Q: The target is the cell shape determination protein CcmA from Spirochaetia.

Target sequence: MPVNMQMTVIGPTLNIVGEINADEKLIIEGKVSTKAINLPGHSFTVGLDAVVEGDVNCSTAIVLGQLKGNIKASKEIYIGEKGTVDGDIESPYIKIEPTGNLTGRMRH

Starting minibinder: NNNKSKMGADDKSELANFVGYAVRRGGKLVGKKGLSKKLKAEVKAIKALVEFLLDVIENTFDEDEPEIKELKKLLEDILKKLKAKLAQ

Structure prediction before any mutation:
């Protein structure tokens, strides 16, 4: 059995403003406008339909939609074919698909 | 280096979450009628994610573990459907 399958999905109709701090996995499929999304040690997903603003701290980030803000990921950042990141990214491993877009600096 | 014979629960849990997203979203896309330009781009984006996750499994996880075999099978199944969708 998986150990602790806690996660939060922010669905496509939600509109959240503020700051998000969590000790769990987060999937955003809706609109989130924050200053910070802090998920130390946990995964973060910006879904195909998601539009996210805010600086992200996490373990692994997968960006398939739109993100405006910086990402610091302790393990990996993946920017998919429709993914866009407008901000700086930092991670030991970074994969950006050929049509993915990063406007900002990349630190390994 | 990852330990192929023993993986931390958080690493497998993270993989399972990404696989779950890819399969759920891929299933929604392949179930739609037709193949508009927008839908085609979305199918291609999820297909690329699926291929990336399969590569992660191959390079990072122990493919002999039952949990990993199950996740790999789910990815292979949805990959087949995504490819078929793009071929119509």
């Amino acid at each position: 059995m998986p150990v602790n399958m806690q996660m939060t999905v922010i669905g496509p109709t939600l509109n959240i403003v503020g700051e998000i701090n969590a000790d769990e996995k987060l999937i955003i499929e809706g609109k989130v406008s924050t200053k910070a999304i802090n998920l130390p040690g946990h995964s973060f997903t910006v879904g195909l339909d998601a539009v996210v603003e805010g600086d992200v701290n996490c373990s692994t980030a997968i960006v398939l939609g739109q993100l405006k803000g910086n990402i610091k990921a302790s393990k990996e950042i993946y920017i998919g074919e429709k993914g866009t990141v407008d901000g700086d990214i930092e991670s030991p491993y970074i994969k950006i698909e050929p049509t993915g877009n990063l406007t900002g600096r990349m630190r390994h | 280096n990852n330990n192929k014979s023993k993986m931390g629960a958080d690493d497998k849990s993270e993989l399972a979450n990404f696989v779950g997203y890819a399969v759920r979203r891929g299933g929604k896309l392949v179930g739609k009628k037709g193949l508009s330009k927008k839908l085609k781009a979305e199918v291609k984006a999820i297909k690329a994610l699926v291929e990336f996750l399969l590569d992660v499994i191959e390079n990072t996880f122990d493919e002999d573990e039952p949990e990993i075999k199950e996740l790999k099978k789910l990815l292979e199944d949805i990959l087949k459907k995504l490819k078929a969708k793009l071929a119509q």

A: Nothing here is measured; the structures and all effects on binding are computed predictions.

Q: What does replacing the binder's L to F at position 49 do?

A: Computed binding goes up sharply. In helix 2, leucine rests against target I62 and Y78, with a backbone hydrogen bond to Y78. Phenylalanine keeps all this and also reaches target L64, probably filling the hydrophobic patch more completely. Meanwhile, binder E14 shifts from target S59 and T60 toward K25 and S43. This mutant becomes the current lead.

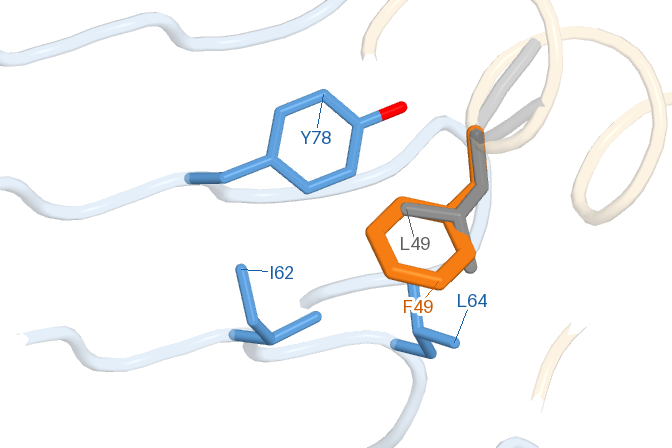
L to F at position 49, with the old side chain gray, the new one orange, and target I62, L64 and Y78 blue. Each close-up shows one of several predicted models, with close polar atoms joined by dashes; some don't hold up in repeat predictions, and the text doesn't count them.

Q: Building on that, what about N to I at position 17 with A to Y at position 45?

A: The calculation strongly disfavors the pair, so the lead stays. Isoleucine extends from target K25 to M5, M7 and I27, and tyrosine from target K82 to L48 and E81. However, binder S13 and E14 lose hydrogen bonds, and binder E42 leaves target K82. The added bulk may disturb how the helices sit.

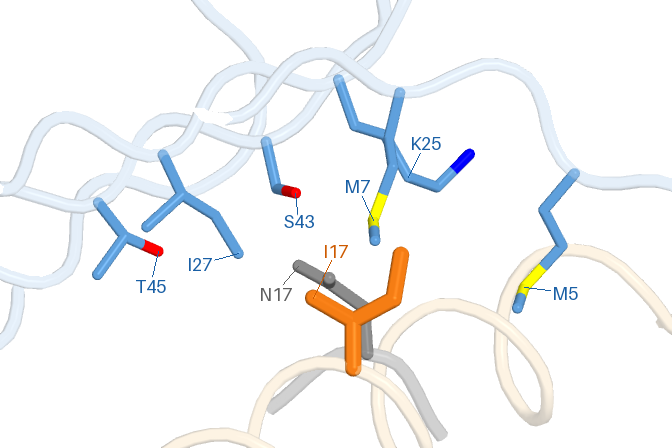
N to I at position 17, near target M5, M7, K25 and I27.

Q: And F to Y at position 18 with A to M at position 48?

A: This mutant is expected to hurt badly. The ring at 18 keeps target S43 and I62 but loses T60, and binder F49 loses its backbone hydrogen bond. Methionine's added contact with target E97 and a salt bridge from binder K44 to target E81 apparently cannot compensate.

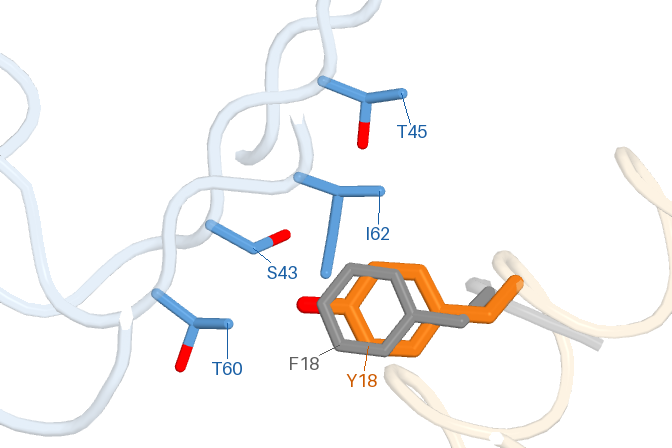
F to Y at position 18, beside target S43, T60 and I62.

Q: How does K to R at position 44 fare with A to M at position 45?

A: Computed binding falls steeply. Either residue at 44 only grazes target E81. Methionine adds target L48 and E81, but binder E42, F49 and F52 each give up an interaction, suggesting that helix 2 is nudged out of place.

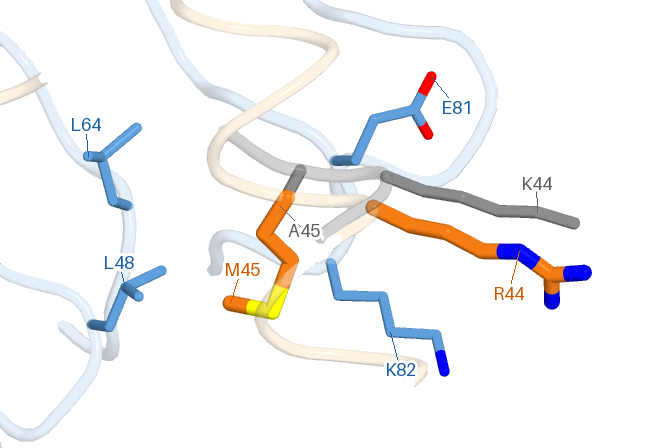
K to R at position 44 and A to M at position 45, with target L48, E81 and K82.

Q: What if A to M at position 45 comes with E to M at position 67?

A: That is strongly disfavored too. Position 67, in helix 3, has no lasting target contact either way. Methionine at 45 again reaches target L48 and E81 while binder E42 loses target K82, so suspicion falls on bulk at 45, though that replacement never appears alone.

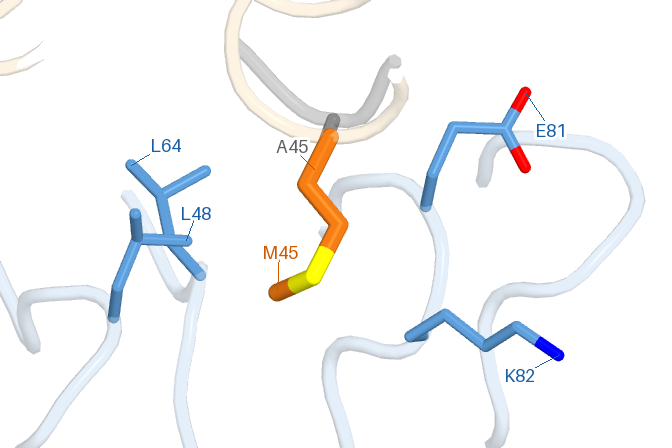
A to M at position 45, among target L48, L64, E81 and K82.

Q: What about E to D at position 14 with N to V at position 17?

A: The calculation favors this mutant, and both replacements join the current lead. In helix 1, the shorter aspartate forms a salt bridge with target K25 while retaining a hydrogen bond to S43. Asparagine touches only target K25, whereas valine also meets the nonpolar M5, M7 and I27. Either replacement could supply the gain.

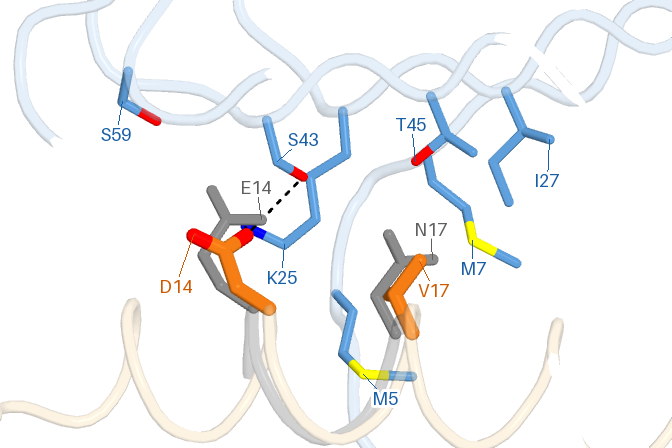
E to D at position 14 and N to V at position 17, with target M5, M7, K25, I27 and S43.

Q: And D to W at position 14 with A to D at position 45?

A: The pair is expected to hurt severely. No reliable bound arrangement emerges, so the new contacts are unknown. Removing the salt bridge to target K25 and putting an acid near target E81 are both plausible causes.

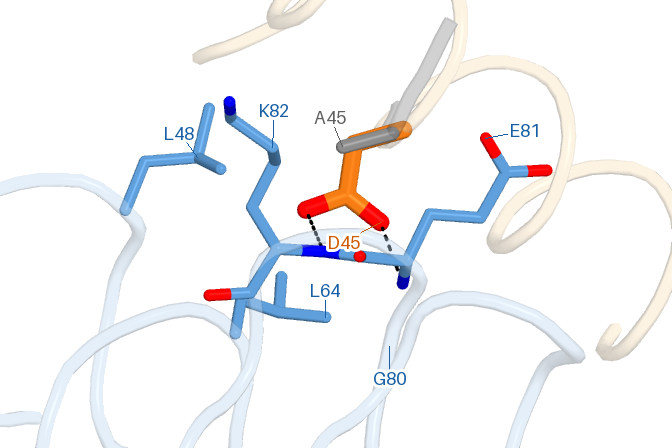
A to D at position 45, shown with target L48, E81 and K82.

Q: What comes of V to T at position 17 with L to M at position 71?

A: Computed binding is about unchanged, and the lead stays. Threonine keeps only target I27 of valine's partners, while binder S13 gains a hydrogen bond to the backbone of target N4. Position 71 stays off the interface. Valine's wider packing may therefore be dispensable.

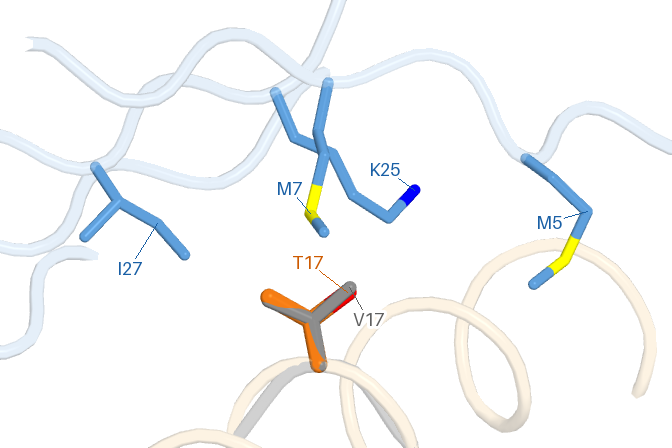
V to T at position 17, facing target M5, M7, K25 and I27.

Q: How about F to P at position 18 with R to I at position 25?

A: Computed binding goes down. Proline holds target I62 but loses S43 and T60, and it generally strains a helix. Isoleucine gives up arginine's salt bridge to target D49 and only brushes L48, so both packing and charge pairing suffer.

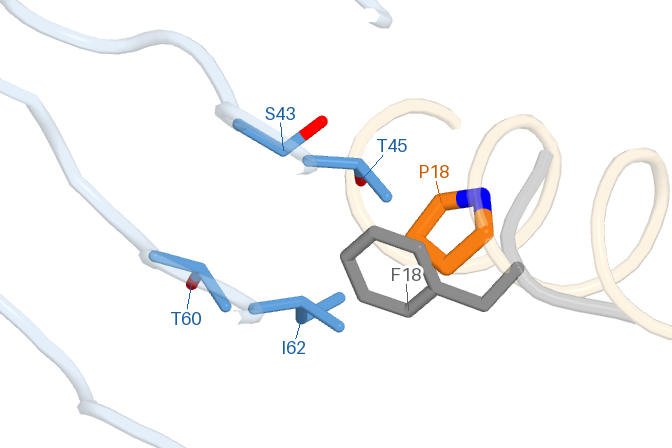
F to P at position 18, near target S43, T60 and I62.

Q: And F to M at position 18 with Y to F at position 21?

A: The calculation heavily disfavors them. Methionine retains only target I62. Phenylalanine still lies against target I27, E29 and L64, but without a hydroxyl it loses tyrosine's hydrogen bond to the backbone of target L48. The two costs cannot be separated here.

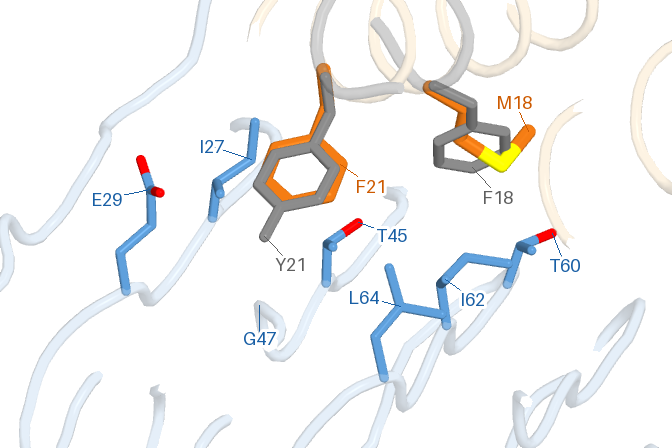
F to M at position 18 and Y to F at position 21, with target I27, E29, T60, I62 and L64.

Q: What does D to M at position 11 do alongside Y to H at position 21?

A: It brings a large drop in computed binding. The binder's loop loses its salt bridge to target K75. Histidine, smaller and more polar than tyrosine, touches only target E29, giving up I27, G47, L64 and the hydrogen bond to L48.

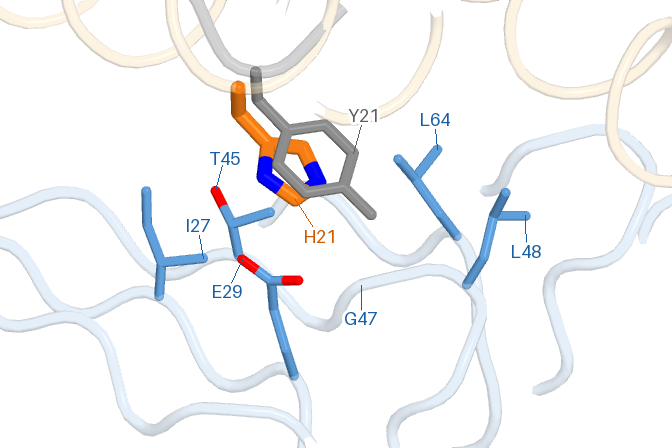
Y to H at position 21, beside target I27, E29, G47, L48 and L64.

Q: What about R to K at position 24 alone?

A: The calculation is essentially indifferent, so arginine stays. Lysine loses the salt bridge to target E29 and finds no stable substitute. That bridge seems to contribute little, as is common when water competes for the charges.

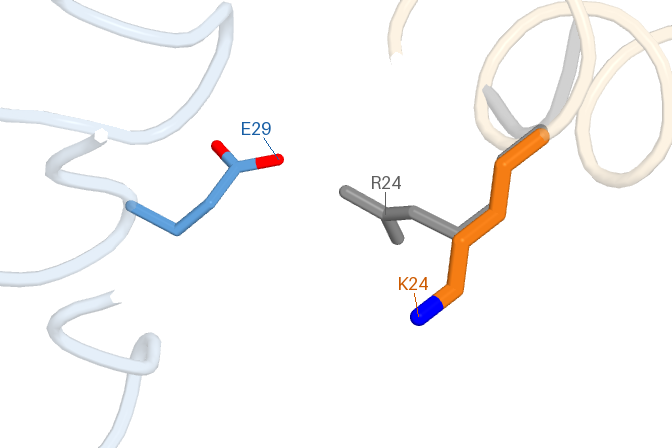
R to K at position 24, opposite target E29.

Q: And S to D at position 13 with F to Y at position 18?

A: This mutant is disfavored by the calculation. Aspartate loses serine's hydrogen bond to target K25 and hardly reaches that lysine despite its opposite charge. Tyrosine again loses target T60, perhaps because its hydroxyl fits poorly, and binder Y21 slips off target I27.

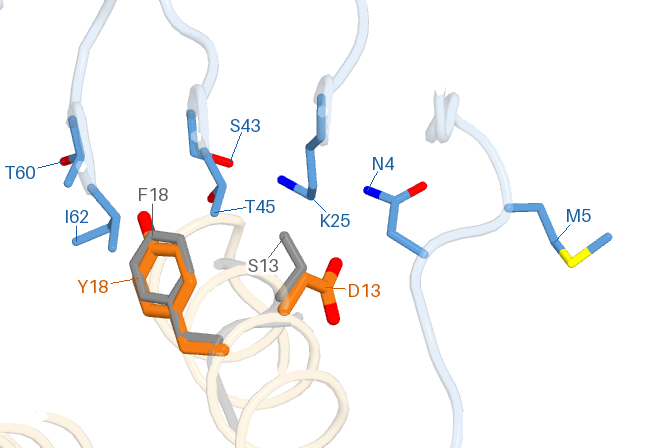
S to D at position 13 and F to Y at position 18, with target N4, K25, S43, T60 and I62.

Q: How does F to M at position 18 fare with A to L at position 45?

A: Computed binding goes down sharply. Methionine keeps target T60 and I62 but misses S43. Leucine trades target K82 for L48, L64 and E81, while binder E42 and A48 lose packing. Once more, a larger residue at 45 accompanies losses among its neighbours.

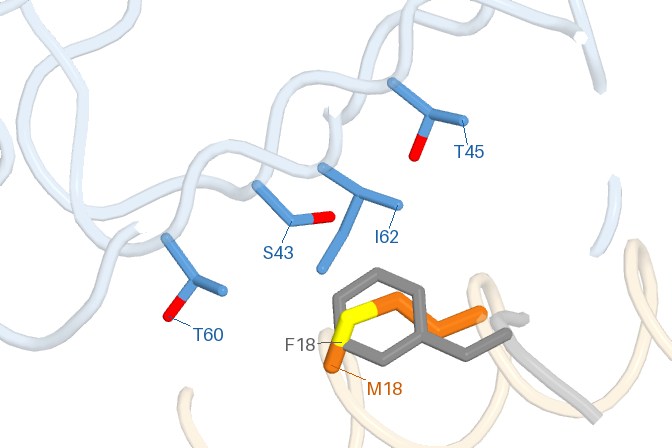
F to M at position 18, against target S43, T60 and I62.

Q: What about G to E at position 27?

A: It is expected neither to help nor to hurt, and is not carried forward. Neither residue engages the target consistently, which probably explains the tolerance.

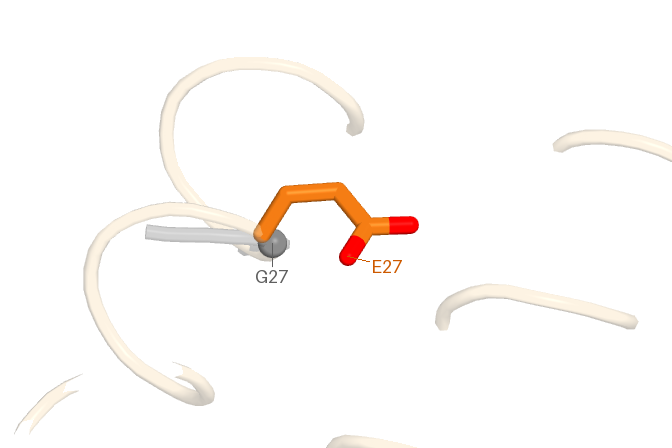
G to E at position 27, with no target residue close enough to draw.

Q: And S to V at position 13 with D to L at position 14?

A: The calculation strongly disfavors this pair. Valine finds target M5, but these nonpolar side chains cannot maintain the hydrogen bonds and salt bridge with target K25 and S43. Binder D11 also loses its bridge to target K75. This spot appears to need polar partners.

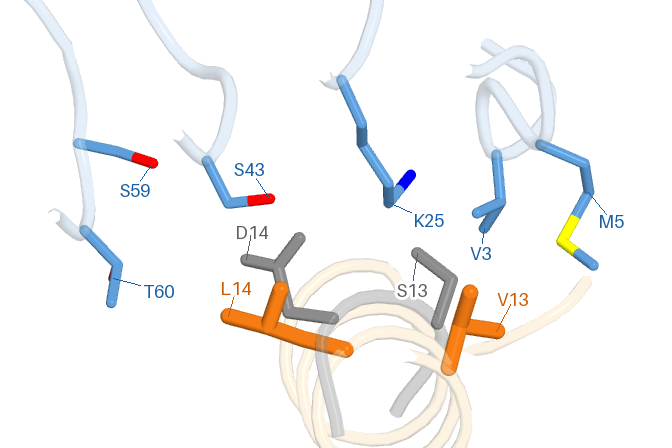
S to V at position 13 and D to L at position 14, near target M5, K25, S43 and T60.

Q: What happens with F to K at position 18 and R to N at position 24?

A: They are expected to hurt. Lysine loses target S43, although it touches T60 and I62, hydrogen bonds to T60 and pairs with E76. Asparagine drops the bridge to target E29. Since losing that bridge is tolerated with lysine at 24, the missing aromatic ring is the likelier cause.

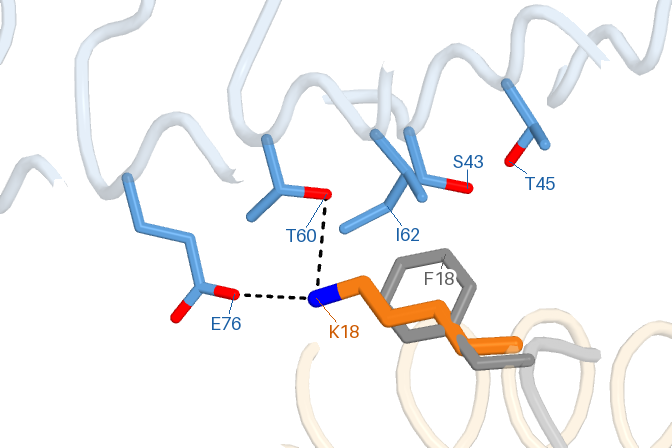
F to K at position 18, with target S43, T60, I62 and E76.

Q: How about D to E at position 14 with F to L at position 52?

A: Computed binding falls a long way. Glutamate touches target K25 and S43 without aspartate's salt bridge or hydrogen bond, so length seems to matter as well as charge. Leucine keeps target Y78 but not E76 or K95, and binder F49 loses its backbone hydrogen bond.

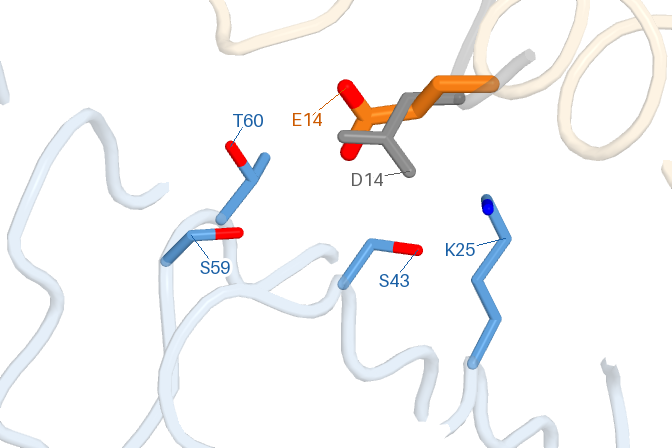
D to E at position 14, beside target K25, S43, S59 and T60.

Q: And S to K at position 5 with A to I at position 9?

A: This mutant is favored by the calculation and becomes the current lead. Position 5 has no steady partner before or after. Unlike alanine, isoleucine settles against target T60 and E76, and both it and binder G8 form backbone hydrogen bonds to target E76, which binder F52 leaves. Binder D10 takes over from D11 in pairing with target K75. The contacts suggest that isoleucine anchors the loop, though lysine may contribute.

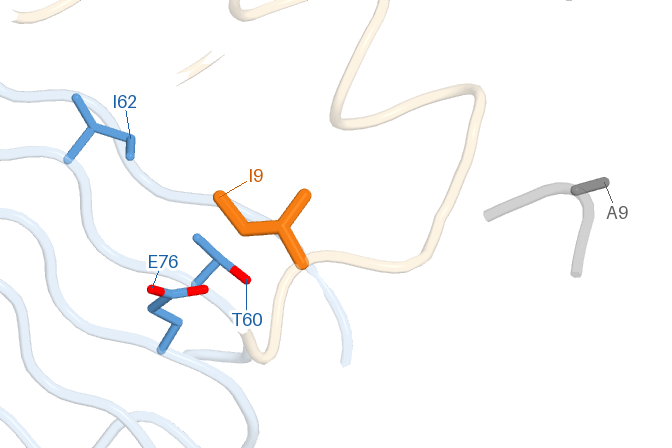
A to I at position 9, with the old binder laid onto the new pose, near target T60, I62 and E76.

Q: Which design comes out best overall?

A: That last lead, with computed binding far above the start. It carries S to K at position 5, A to I at position 9, E to D at position 14, N to V at position 17 and L to F at position 49.

Its sequence: NNNKKKMGIDDKSDLAVFVGYAVRRGGKLVGKKGLSKKLKAEVKAIKAFVEFLLDVIENTFDEDEPEIKELKKLLEDILKKLKAKLAQ

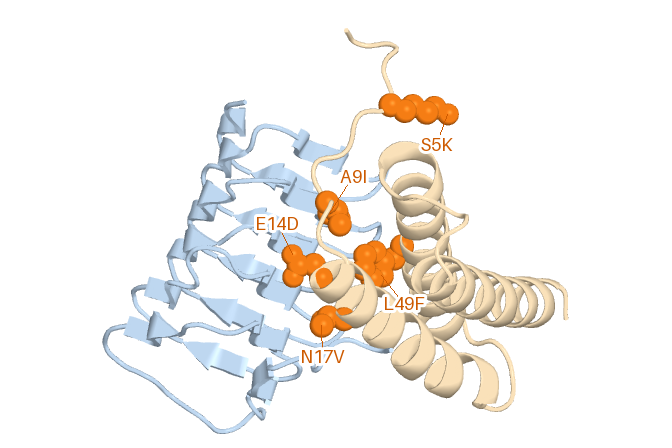
The whole final complex, with the target pale blue, the binder pale orange and side chains that differ from the start as orange spheres.

Q: What does this target want from a binder?

A: The predictions favor an aromatic core. Binder F49, the only gain shown in isolation, covers target I62, L64 and Y78. Paired replacements also support keeping binder F18 against target S43, T60 and I62, binder Y21 hydrogen bonded to the target backbone at L48, and binder F52 against target Y78 and K95.

Around that core, they favor short polar residues, binder S13 and D14, facing target K25, a branched residue such as valine or threonine at 17, and a loop with I9 lying against target T60 and E76. The salt bridges to target D49 and K75 may be worth keeping, while binder positions 24 and 27 appear more forgiving.

The calculation disfavors mutants that replace the core aromatics, put nonpolar residues at 13 and 14, or exchange the small alanine at 45 for something bulky or acidic. Extra contacts at one position are a poor guide to predicted binding when other residues lose theirs.